# A nanobody against a Rhodobacterales AIG2-like protein

The target was a gamma-glutamylcyclotransferase AIG2-like domain-containing protein from Rhodobacterales, possibly a single domain of it.

Target sequence: MTNFFGYGSLVNLKTHKYLNPHPTEIEGWKREWVSSSIHNIAFLSVIPCNFTILQGMRASTKNIGWHALDSRETGYKRHDLPQYGMQMYIGDPAYIDKNIKKPILLSYLDCVIQGFYQHFGREGVAAFFQTTNNWDHPILDDRNSPQYPRSTILSENELNLVNKHLENL

Starting nanobody, 118 residues: QVQLVESGGGLVQPGGSLRLSCVASGFTISRFFMNWFRQAPGKEREFVAGVNPDGSYQYYADSVKGRFTVSRDDAKNTVYLQMNSLKPEDTGVYYCKRGPEGSPGDLWGQGTQVTVSS

This is the structural model for those sequences.
């Protein structure tokens, strides 16, 4: 099995060159923010949620391999989605701190939203917010000195879109 | 009433070209991802190419990149697949699909046969 499903930064094709990328949906999962136990940040994971449609990006590891992707996704475990012929990364419980609401890096969120906007448009960005739980984490504005390793440069329109959604939280 | 109808398939020699069309009726394609899949005899259906709703992004399987071009003409409610430099391994039934892979309420065309024979 060489296909993965990305639901966060892997949706942004500026962050990787895996093969055959194309928009894909799965049923029965919802995104959630979780705190890292080893870093002072929140990251995206998923939780079962009946009847929820989760938008994302399918791609193949055949060109680069699983080892490189596993290294990128430190702190996650691979989870089989056999009905879709894919695997996805779920936050590893050993790497999740349930006791504190650590900050979401804005440079990370920008990267994720840019990916959803590029492929799914404004409606896809709205759906991202509607299908993501635990927005009660603080937001750390690191745009002037991005801390996320795969941060991307956003256009003025993209920045305004992210800011508008954050205002409505 | 809501349907997708593919056309333009046929028999072609290796190195040849075909242009497939997918005409939608009963809905407008302007809000949808539109995709092409193919299935060879005895093989699983596989993604070939797709285009997002506003046409700003095209998606290709590695096996067809550089040879195939997907496009949409929303005014004609039609999606195209231009297939160049055809190979015997491109042989199969080509299907048009509305929406992202895995989306609920999938709409598929009946398919058009492409045969590349040497």
């Amino acid at each position: 099995m060489t296909n993965f499903f990305g639901y966060g930064s892997l949706v942004n094709l500026k962050t990787h060159k895996y093969l055959n990328p194309h928009p894909t949906e799965i049923e029965g999962w919802k995104r959630e923010w979780v705190s890292s136990s080893i870093h002072n940040i929140a990251f995206l994971s998923v939780i079962p949620c009946n009847f929820t449609i989760l938008q994302g990006m399918r791609a193949s590891t055949k060109n680069i391999g699983w080892h490189a992707l596993d290294s990128r996704e430190t702190g996650y475990k691979r989870h089989d989605l056999p009905q879709y012929g894919m695997q996805m990364y779920i936050g590893d419980p050993a790497y999740i701190d349930k006791n504190i609401k650590k900050p979401i890096l804005l440079s990370y969120l920008d990267c994720v939203i840019q990916g959803f906007y590029q492929h799914f448009g404004r409606e896809g960005v709205a759906a991202f917010f509607q299908t993501t739980n635990n927005w009660d984490h603080p937001i750390l504005d690191d745009r002037n000195s991005p801390q996320y390793p795969r941060s991307t440069i956003l256009s003025e329109n993209e920045l305004n879109l992210v800011n508008k959604h954050l205002e409505n939280l | 009433q809501v349907q997708l109808v593919e056309s333009g398939g046929g028999l072609v020699q290796p190195g040849g070209s075909l242009r497939l069309s997918c005409v939608a009726s009963g809905f407008t394609i302007s809000r949808f991802f539109m995709n092409w899949f193919r299935q060879a005899p005895g093989k699983e259906r596989e993604f070939v190419a797709g285009v997002n709703p506003d046409g700003s992004y095209q998606y290709y399987a590695d096996s067809v990149k550089g040879r195939f071009t997907v496009s949409r003409d929303d005014a004609k409610n039609t999606v195209y697949l231009q297939m160049n430099s055809l190979k015997p391994e491109d042989t199969g039934v080509y299907y048009c699909k509305r929406g992202p892979e895995g989306s609920p309420g999938d709409l598929w065309g009946q398919g058009t046969q492409v045969t590349v024979s040497s």

The site spanned the target's loop and strand from Asn20 to Glu27, a second strand around Ile53, and a mostly helical stretch from Gln118 to Thr131. Numbering ran sequentially along each chain, without an antibody scheme, and every mutation was in the binder. All structures and binding outcomes here were computed rather than measured.

At the start, the binder's CDR1 placed Phe33 against target Pro23, His119 and Phe120. CDR2 met target Gln118 and His119, while CDR3 ran alongside target Pro23 to Glu25. This design was the first lead.

## CDR3 and the target strand

In trial 1, the predicted effect of p.Ser56Tyr/p.Glu101Asn was to reduce binding sharply. Binder Ser56 had only grazed target Gln118, but Glu101 had made a hydrogen bond to target His22, backbone bonds with Pro23 and Glu25, and a salt bridge with Arg58. Neutral asparagine cannot form that bridge, though the variant had no reliable pose and neither mutation could be singled out.

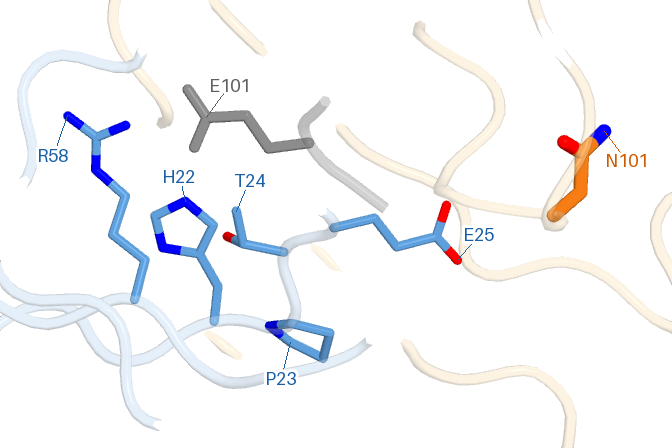
The p.Glu101Asn variant laid onto the earlier pose near target His22, Glu25 and Arg58, with the old side chain gray, the new one orange and target residues blue. In every panel, a dashed line is a polar contact in that particular model; the text goes by what most predictions agree on, which may be fewer bonds.

Trial 2, p.Pro53Val/p.Tyr57Thr/p.Glu101Asn/p.Ser103Glu, was computed to bind far more weakly than the current lead. Binder Tyr57 had rested on target Leu13, Gln118 and His119, whereas the smaller threonine only brushed Gln118. Binder Asn101 kept just a backbone bond to target Glu25, and Val53 and Glu103 offered little contact. The lost ring and salt bridge were both plausible causes.

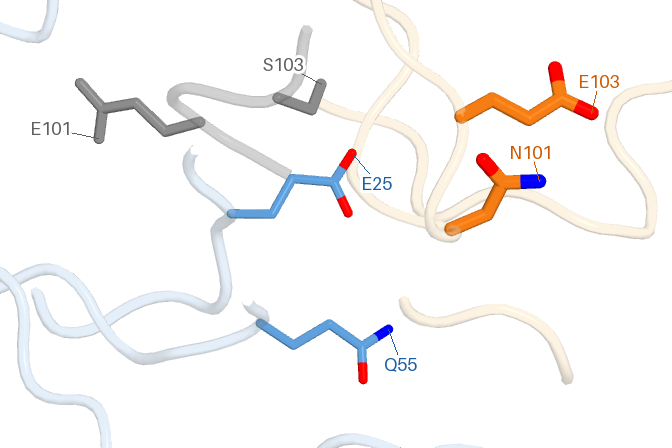
Mutations p.Glu101Asn/p.Ser103Glu near target Glu25 and Gln55, with the old binder laid onto the new pose.

In trial 3, the in silico affinity of p.Pro100Gly fell far below the current lead's. Binder Pro100 had lain against target Pro23, Thr24 and Glu25, and with glycine no dependable pose emerged. Proline supplies both packing surface and backbone stiffness, and this version of the loop probably needed one or both.

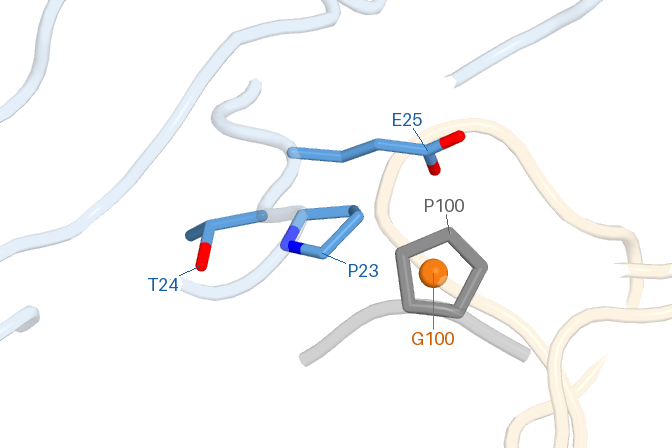
The p.Pro100Gly variant laid onto the earlier pose beside target Pro23, Thr24 and Glu25.

## CDR1, CDR2 and the region around target His119

For trial 4, p.Arg31Gly, the prediction was an improvement. Neither arginine nor glycine at this CDR1 position held a steady contact with the target, so the contacts did not explain the gain. The variant became the current lead.

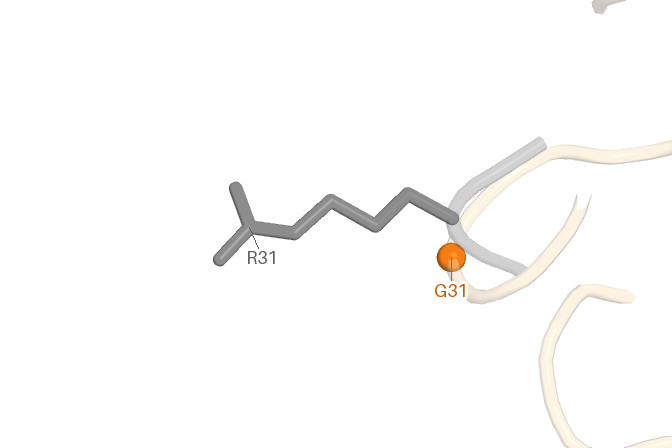
Mutation p.Arg31Gly, with no target residue close enough to be drawn.

In trial 5, p.Phe33Trp/p.Asn52Leu/p.Tyr59Thr/p.Pro104Arg greatly weakened predicted binding. In the current lead, binder Phe33 touched target Pro23 and Phe120, Asn52 hydrogen-bonded to the backbone of target Gln118, and Pro104 leaned on target Ile53. Binder Tyr59 covered target His22, Pro23 and His119, hydrogen-bonding to the last. With all four contact residues altered and no trustworthy pose, the cause could not be narrowed down.

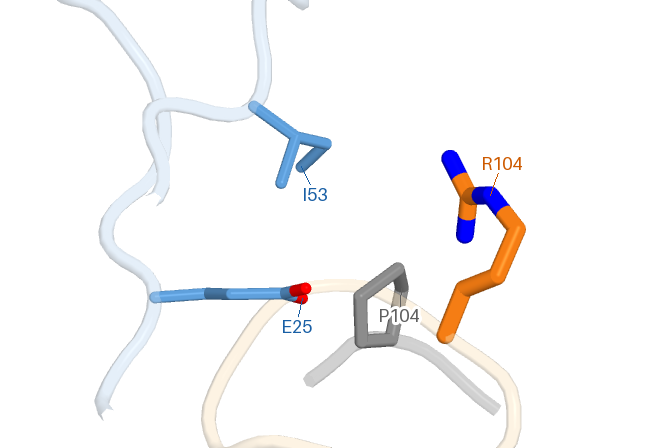
Mutation p.Pro104Arg near target Glu25 and Ile53, with the variant laid onto the earlier pose.

In trial 6, modelled affinity following p.Tyr57Arg/p.Pro100Lys/p.Glu101Tyr/p.Pro104Arg decreased steeply from the current lead's. Three binder rings that had packed on the target gave way to flexible, positive side chains, and the acid paired with target Arg58 was removed. Any of these might have left the pose unresolved.

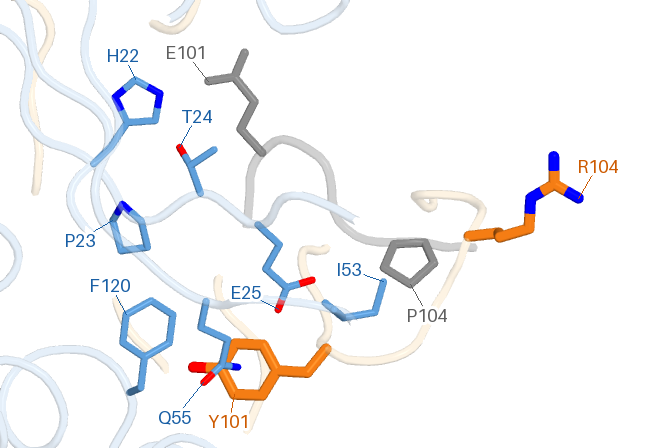
Mutations p.Glu101Tyr/p.Pro104Arg near target His22, Glu25, Ile53 and Phe120, with the variant laid onto the earlier pose.

What p.Tyr59Phe did in trial 7 was to cut predicted binding severely. Phenylalanine retained the ring that had lain on target His22 and Pro23 but lacked the hydroxyl, and the model could no longer place the binder confidently. Because only one oxygen was removed, the hydrogen bond to target His119 seemed central.

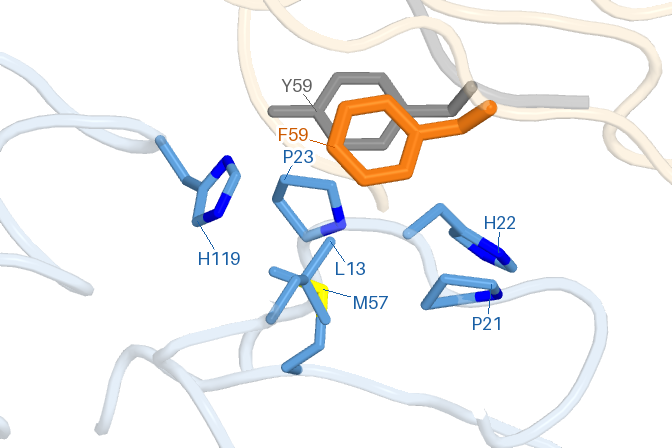
Mutation p.Tyr59Phe among target His22, Pro23 and His119.

For p.Pro53Ser in trial 8, computed binding was essentially unaltered. Binder Pro53 had only skimmed target His119, and serine made no lasting contact, so there was apparently little to lose. The current lead stayed.

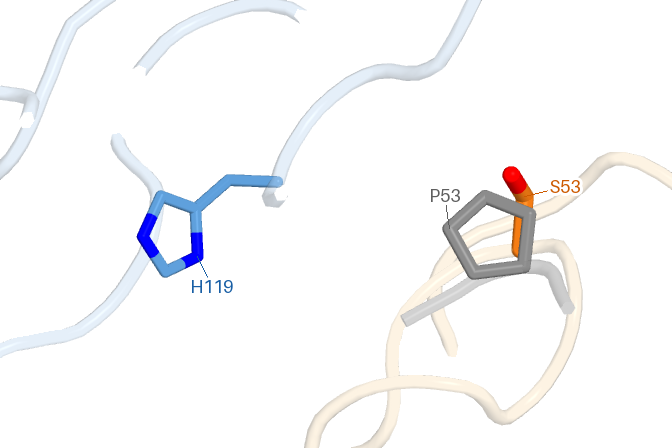
Mutation p.Pro53Ser beside target His119.

## The CDR loops across the site

In trial 9, the in silico affinity of p.Glu101Asn/p.Ser103Ala declined steeply relative to the current lead. Binder Asn101 lost the glutamate's bonds and only grazed target Glu25 and Gln55, while position 103 remained peripheral. Binder Pro53 and Pro100 picked up target Phe120 and Gly102 bonded to target Glu25, but Phe33 and Asp62 lost packing. Asparagine at 101 was a recurring suspect, although it was never tested alone.

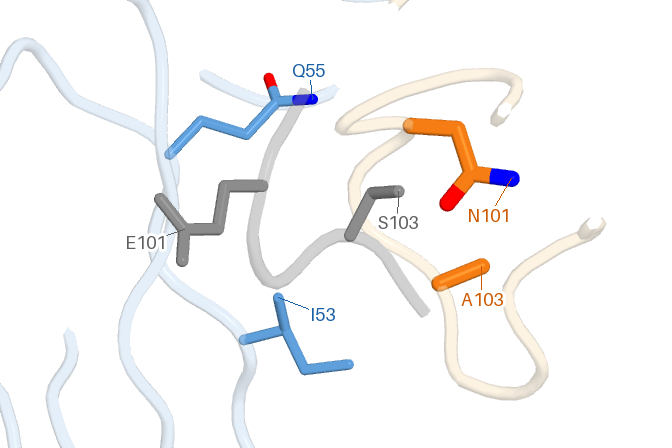
Mutations p.Glu101Asn/p.Ser103Ala near target Ile53 and Gln55, with the old binder laid onto the new pose.

Trial 10, p.Phe33Leu/p.Gly105His, amounted to a predicted improvement. Binder Leu33 kept the packing on target Pro23 and Phe120, suggesting that this nonpolar patch did not require an aromatic partner. Position 105 made no steady contact before or after. Binder Pro53 settled on target His119, and framework Asp62 and Lys65 hydrogen-bonded to target Asn20, while Asp62 lost its earlier contacts and Pro100 left target Pro23. Neither mutation could be credited separately, and both were carried forward.

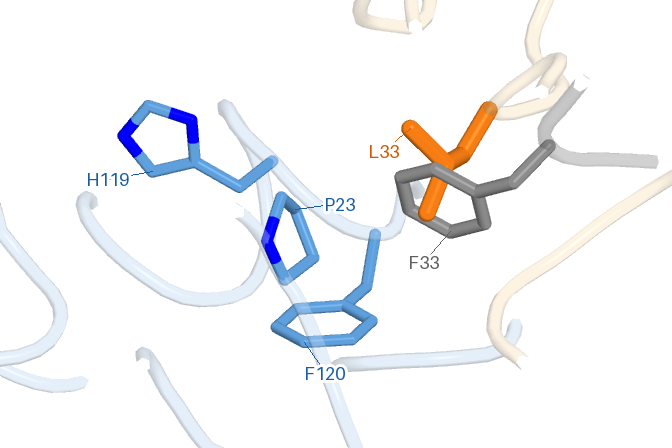
Mutation p.Phe33Leu beside target Pro23, His119 and Phe120.

In trial 11, p.Phe32Ser/p.Leu33His/p.Tyr57Arg/p.Tyr59Ser was predicted to weaken binding drastically. Binder Phe32 had been marginal, near target Glu123, but the other mutations put polar histidine at the nonpolar patch and removed both tyrosines from target His119. No convincing pose remained. Losing the Tyr59 hydrogen bond might have sufficed, given trial 7.

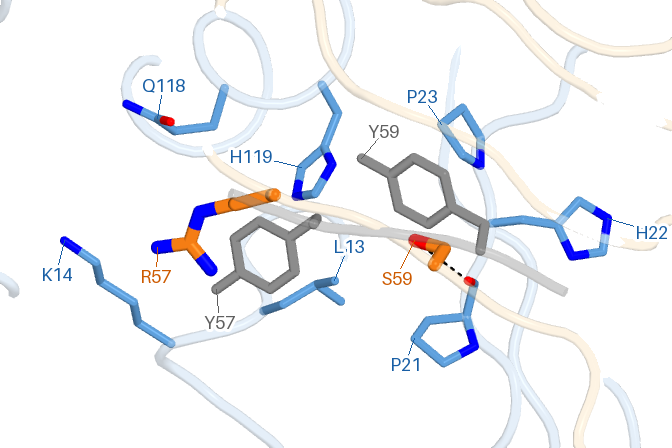
Mutations p.Tyr57Arg/p.Tyr59Ser near target Leu13, His22, Gln118 and His119.

## CDR3 between the target's strands and helix

In trial 12, expected affinity after p.Pro100Gly decreased relative to the current lead. Binder Pro100 now lay on target Thr24, Glu25 and Phe120, whereas glycine only brushed Gln55 and Glu123. The loss was milder than in trial 3, but again suggested that removing proline alone left nothing to compensate.

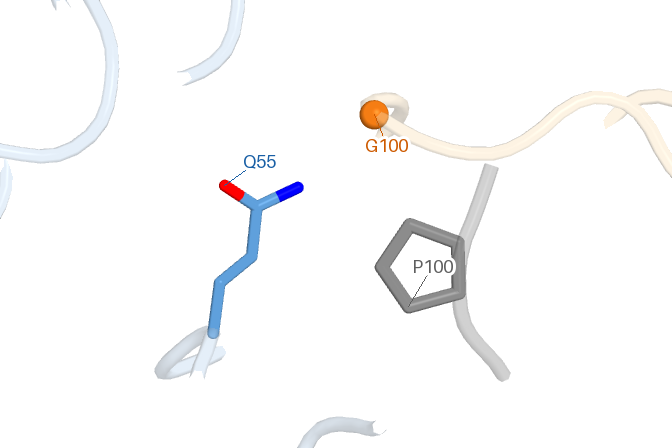
Mutation p.Pro100Gly near target Gln55, with the old binder laid onto the new pose.

In trial 13, the modelled effect of p.Asp54Gly/p.Pro100Gly/p.Glu101Arg/p.Pro104Thr was to improve binding. Binder Glu101, which by now only grazed target Glu25, had no salt bridge left to lose. The pose shifted, and Arg101 lay along target Gln55, Glu123 and Ala127, where a long, positive side chain plausibly suited the nearby acid. Binder Gly100 made a backbone bond to target Glu25, Lys97 formed a salt bridge with that glutamate, and Gly102 paired with the backbone of target Ile53.

Binder Thr104 only brushed target Ile53, and position 54 stayed out of contact. Binder Asn52 gained packing on target His119 as Pro53 lost it, and Tyr57 left target Leu13. Glycine at 100, costly alone, may have let this altered loop reach its new partners. All four mutations entered the current lead, with none isolated as the cause.

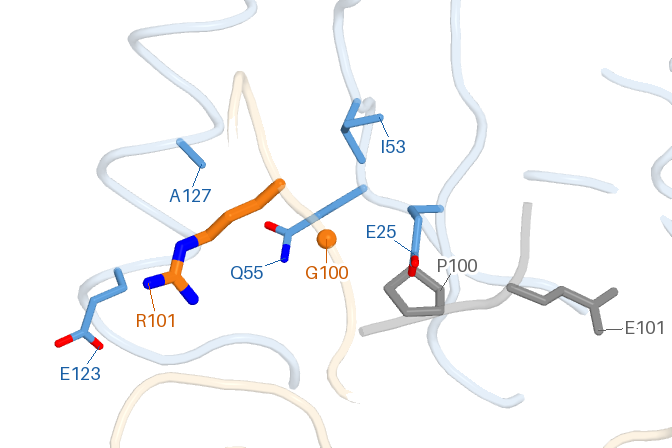
Mutations p.Pro100Gly/p.Glu101Arg near target Glu25, Ile53, Gln55, Glu123 and Ala127, with the old binder laid onto the new pose.

Trial 14, p.Gly99Ala/p.Asp106Phe, gave weaker computed binding than the current lead. Binder Asp106 had sat near the like charge of target Glu25, which Phe106 and Ala99 only grazed. Binder Leu33 regained target Phe120, and Gly100 gained a backbone bond to target Gln55. These changes looked helpful and left the decline unexplained.

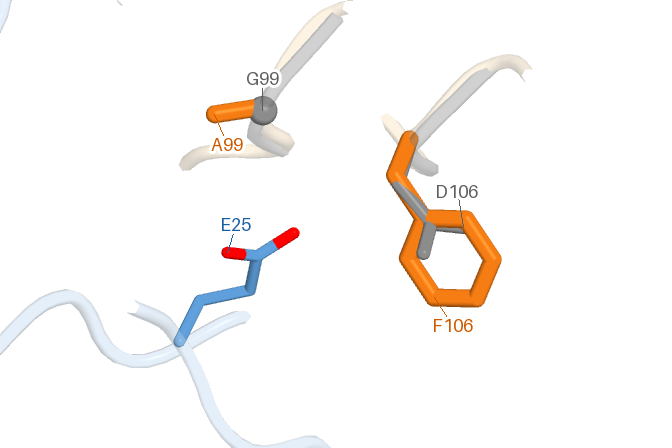
Mutations p.Gly99Ala/p.Asp106Phe beside target Glu25.

## Backbone pairing and the CDR2 tyrosines

In trial 15, the in silico affinity of p.Tyr57Pro/p.Gly102Leu dropped far below the current lead's. Binder Tyr57 had covered target Gln118 and His119, and Gly102 had paired with target Ile53. Proline lacks tyrosine's reach, and leucine might have crowded the backbone pairing, but without a credible pose both remained conjecture.

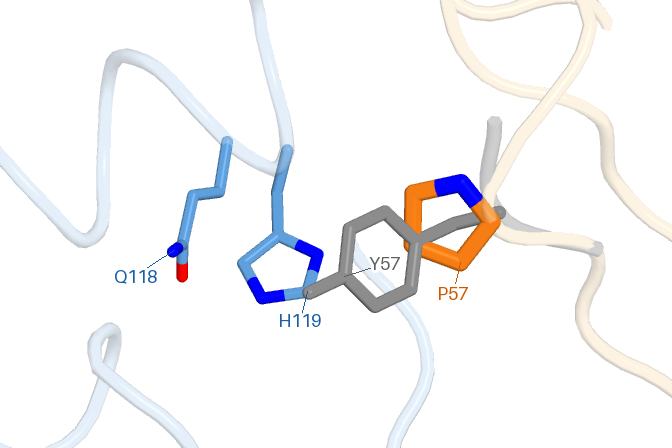
Mutation p.Tyr57Pro near target Gln118 and His119, with the variant laid onto the earlier pose.

For p.Tyr59Lys in trial 16, the prediction was a major setback. Binder Tyr59 had packed on target His22 and Pro23 while hydrogen-bonding to His119, and the variant had no secure pose. Lysine can donate a hydrogen bond but has no flat ring. Together with trial 7, this suggested that the position needed both ring and hydroxyl.

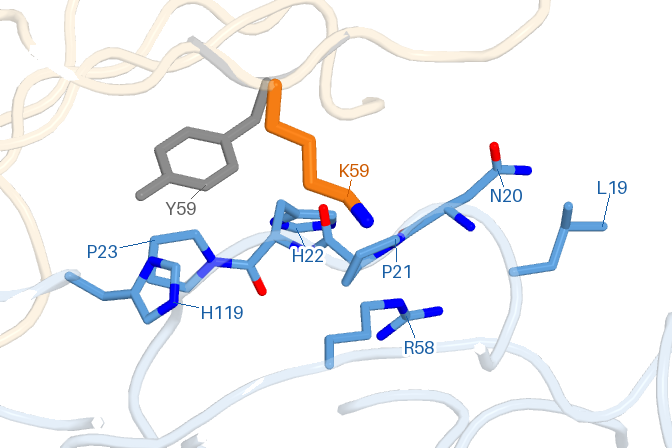
The p.Tyr59Lys variant laid onto the earlier pose near target His22, Pro23, Arg58 and His119.

## The whole interface

The best design came from trial 13 and carried p.Arg31Gly/p.Phe33Leu/p.Asp54Gly/p.Pro100Gly/p.Glu101Arg/p.Pro104Thr/p.Gly105His. It was predicted to bind far better than the start, with a confidently modelled interface.

Final sequence: QVQLVESGGGLVQPGGSLRLSCVASGFTISGFLMNWFRQAPGKEREFVAGVNPGGSYQYYADSVKGRFTVSRDDAKNTVYLQMNSLKPEDTGVYYCKRGGRGSTHDLWGQGTQVTVSS

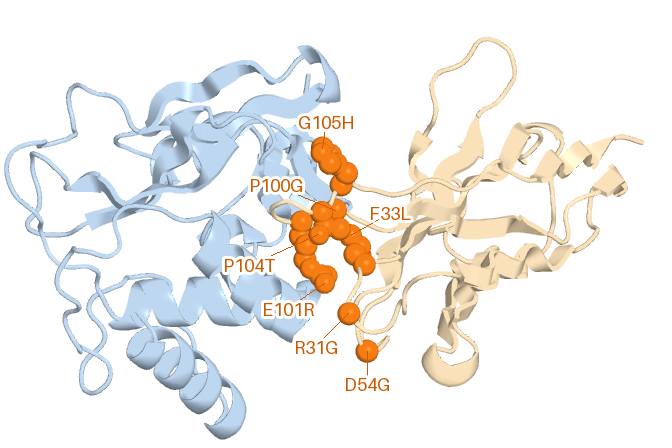
The final complex, with the target pale blue, the binder pale orange and side chains that differ from the start as orange spheres.

Above all, the predictions favored binder Tyr59, with its ring on target His22 and Pro23 and its hydroxyl at His119. They also favored keeping binder Tyr57 and Asn52 against target Gln118 and His119, though neither was mutated alone. A nonpolar residue such as leucine at binder position 33 suited target Pro23, while polar framework Asp62 and Lys65 met target Asn20.

In CDR3, the favored arrangement combined binder Lys97 opposite target Glu25, glycines at 100 and 102 for backbone bonds to target Glu25 and Ile53, and a long, basic Arg101 toward target Glu123. The predictions argued against replacing either tyrosine, against variants carrying Asn101, and against introducing Gly100 without the accompanying mutations.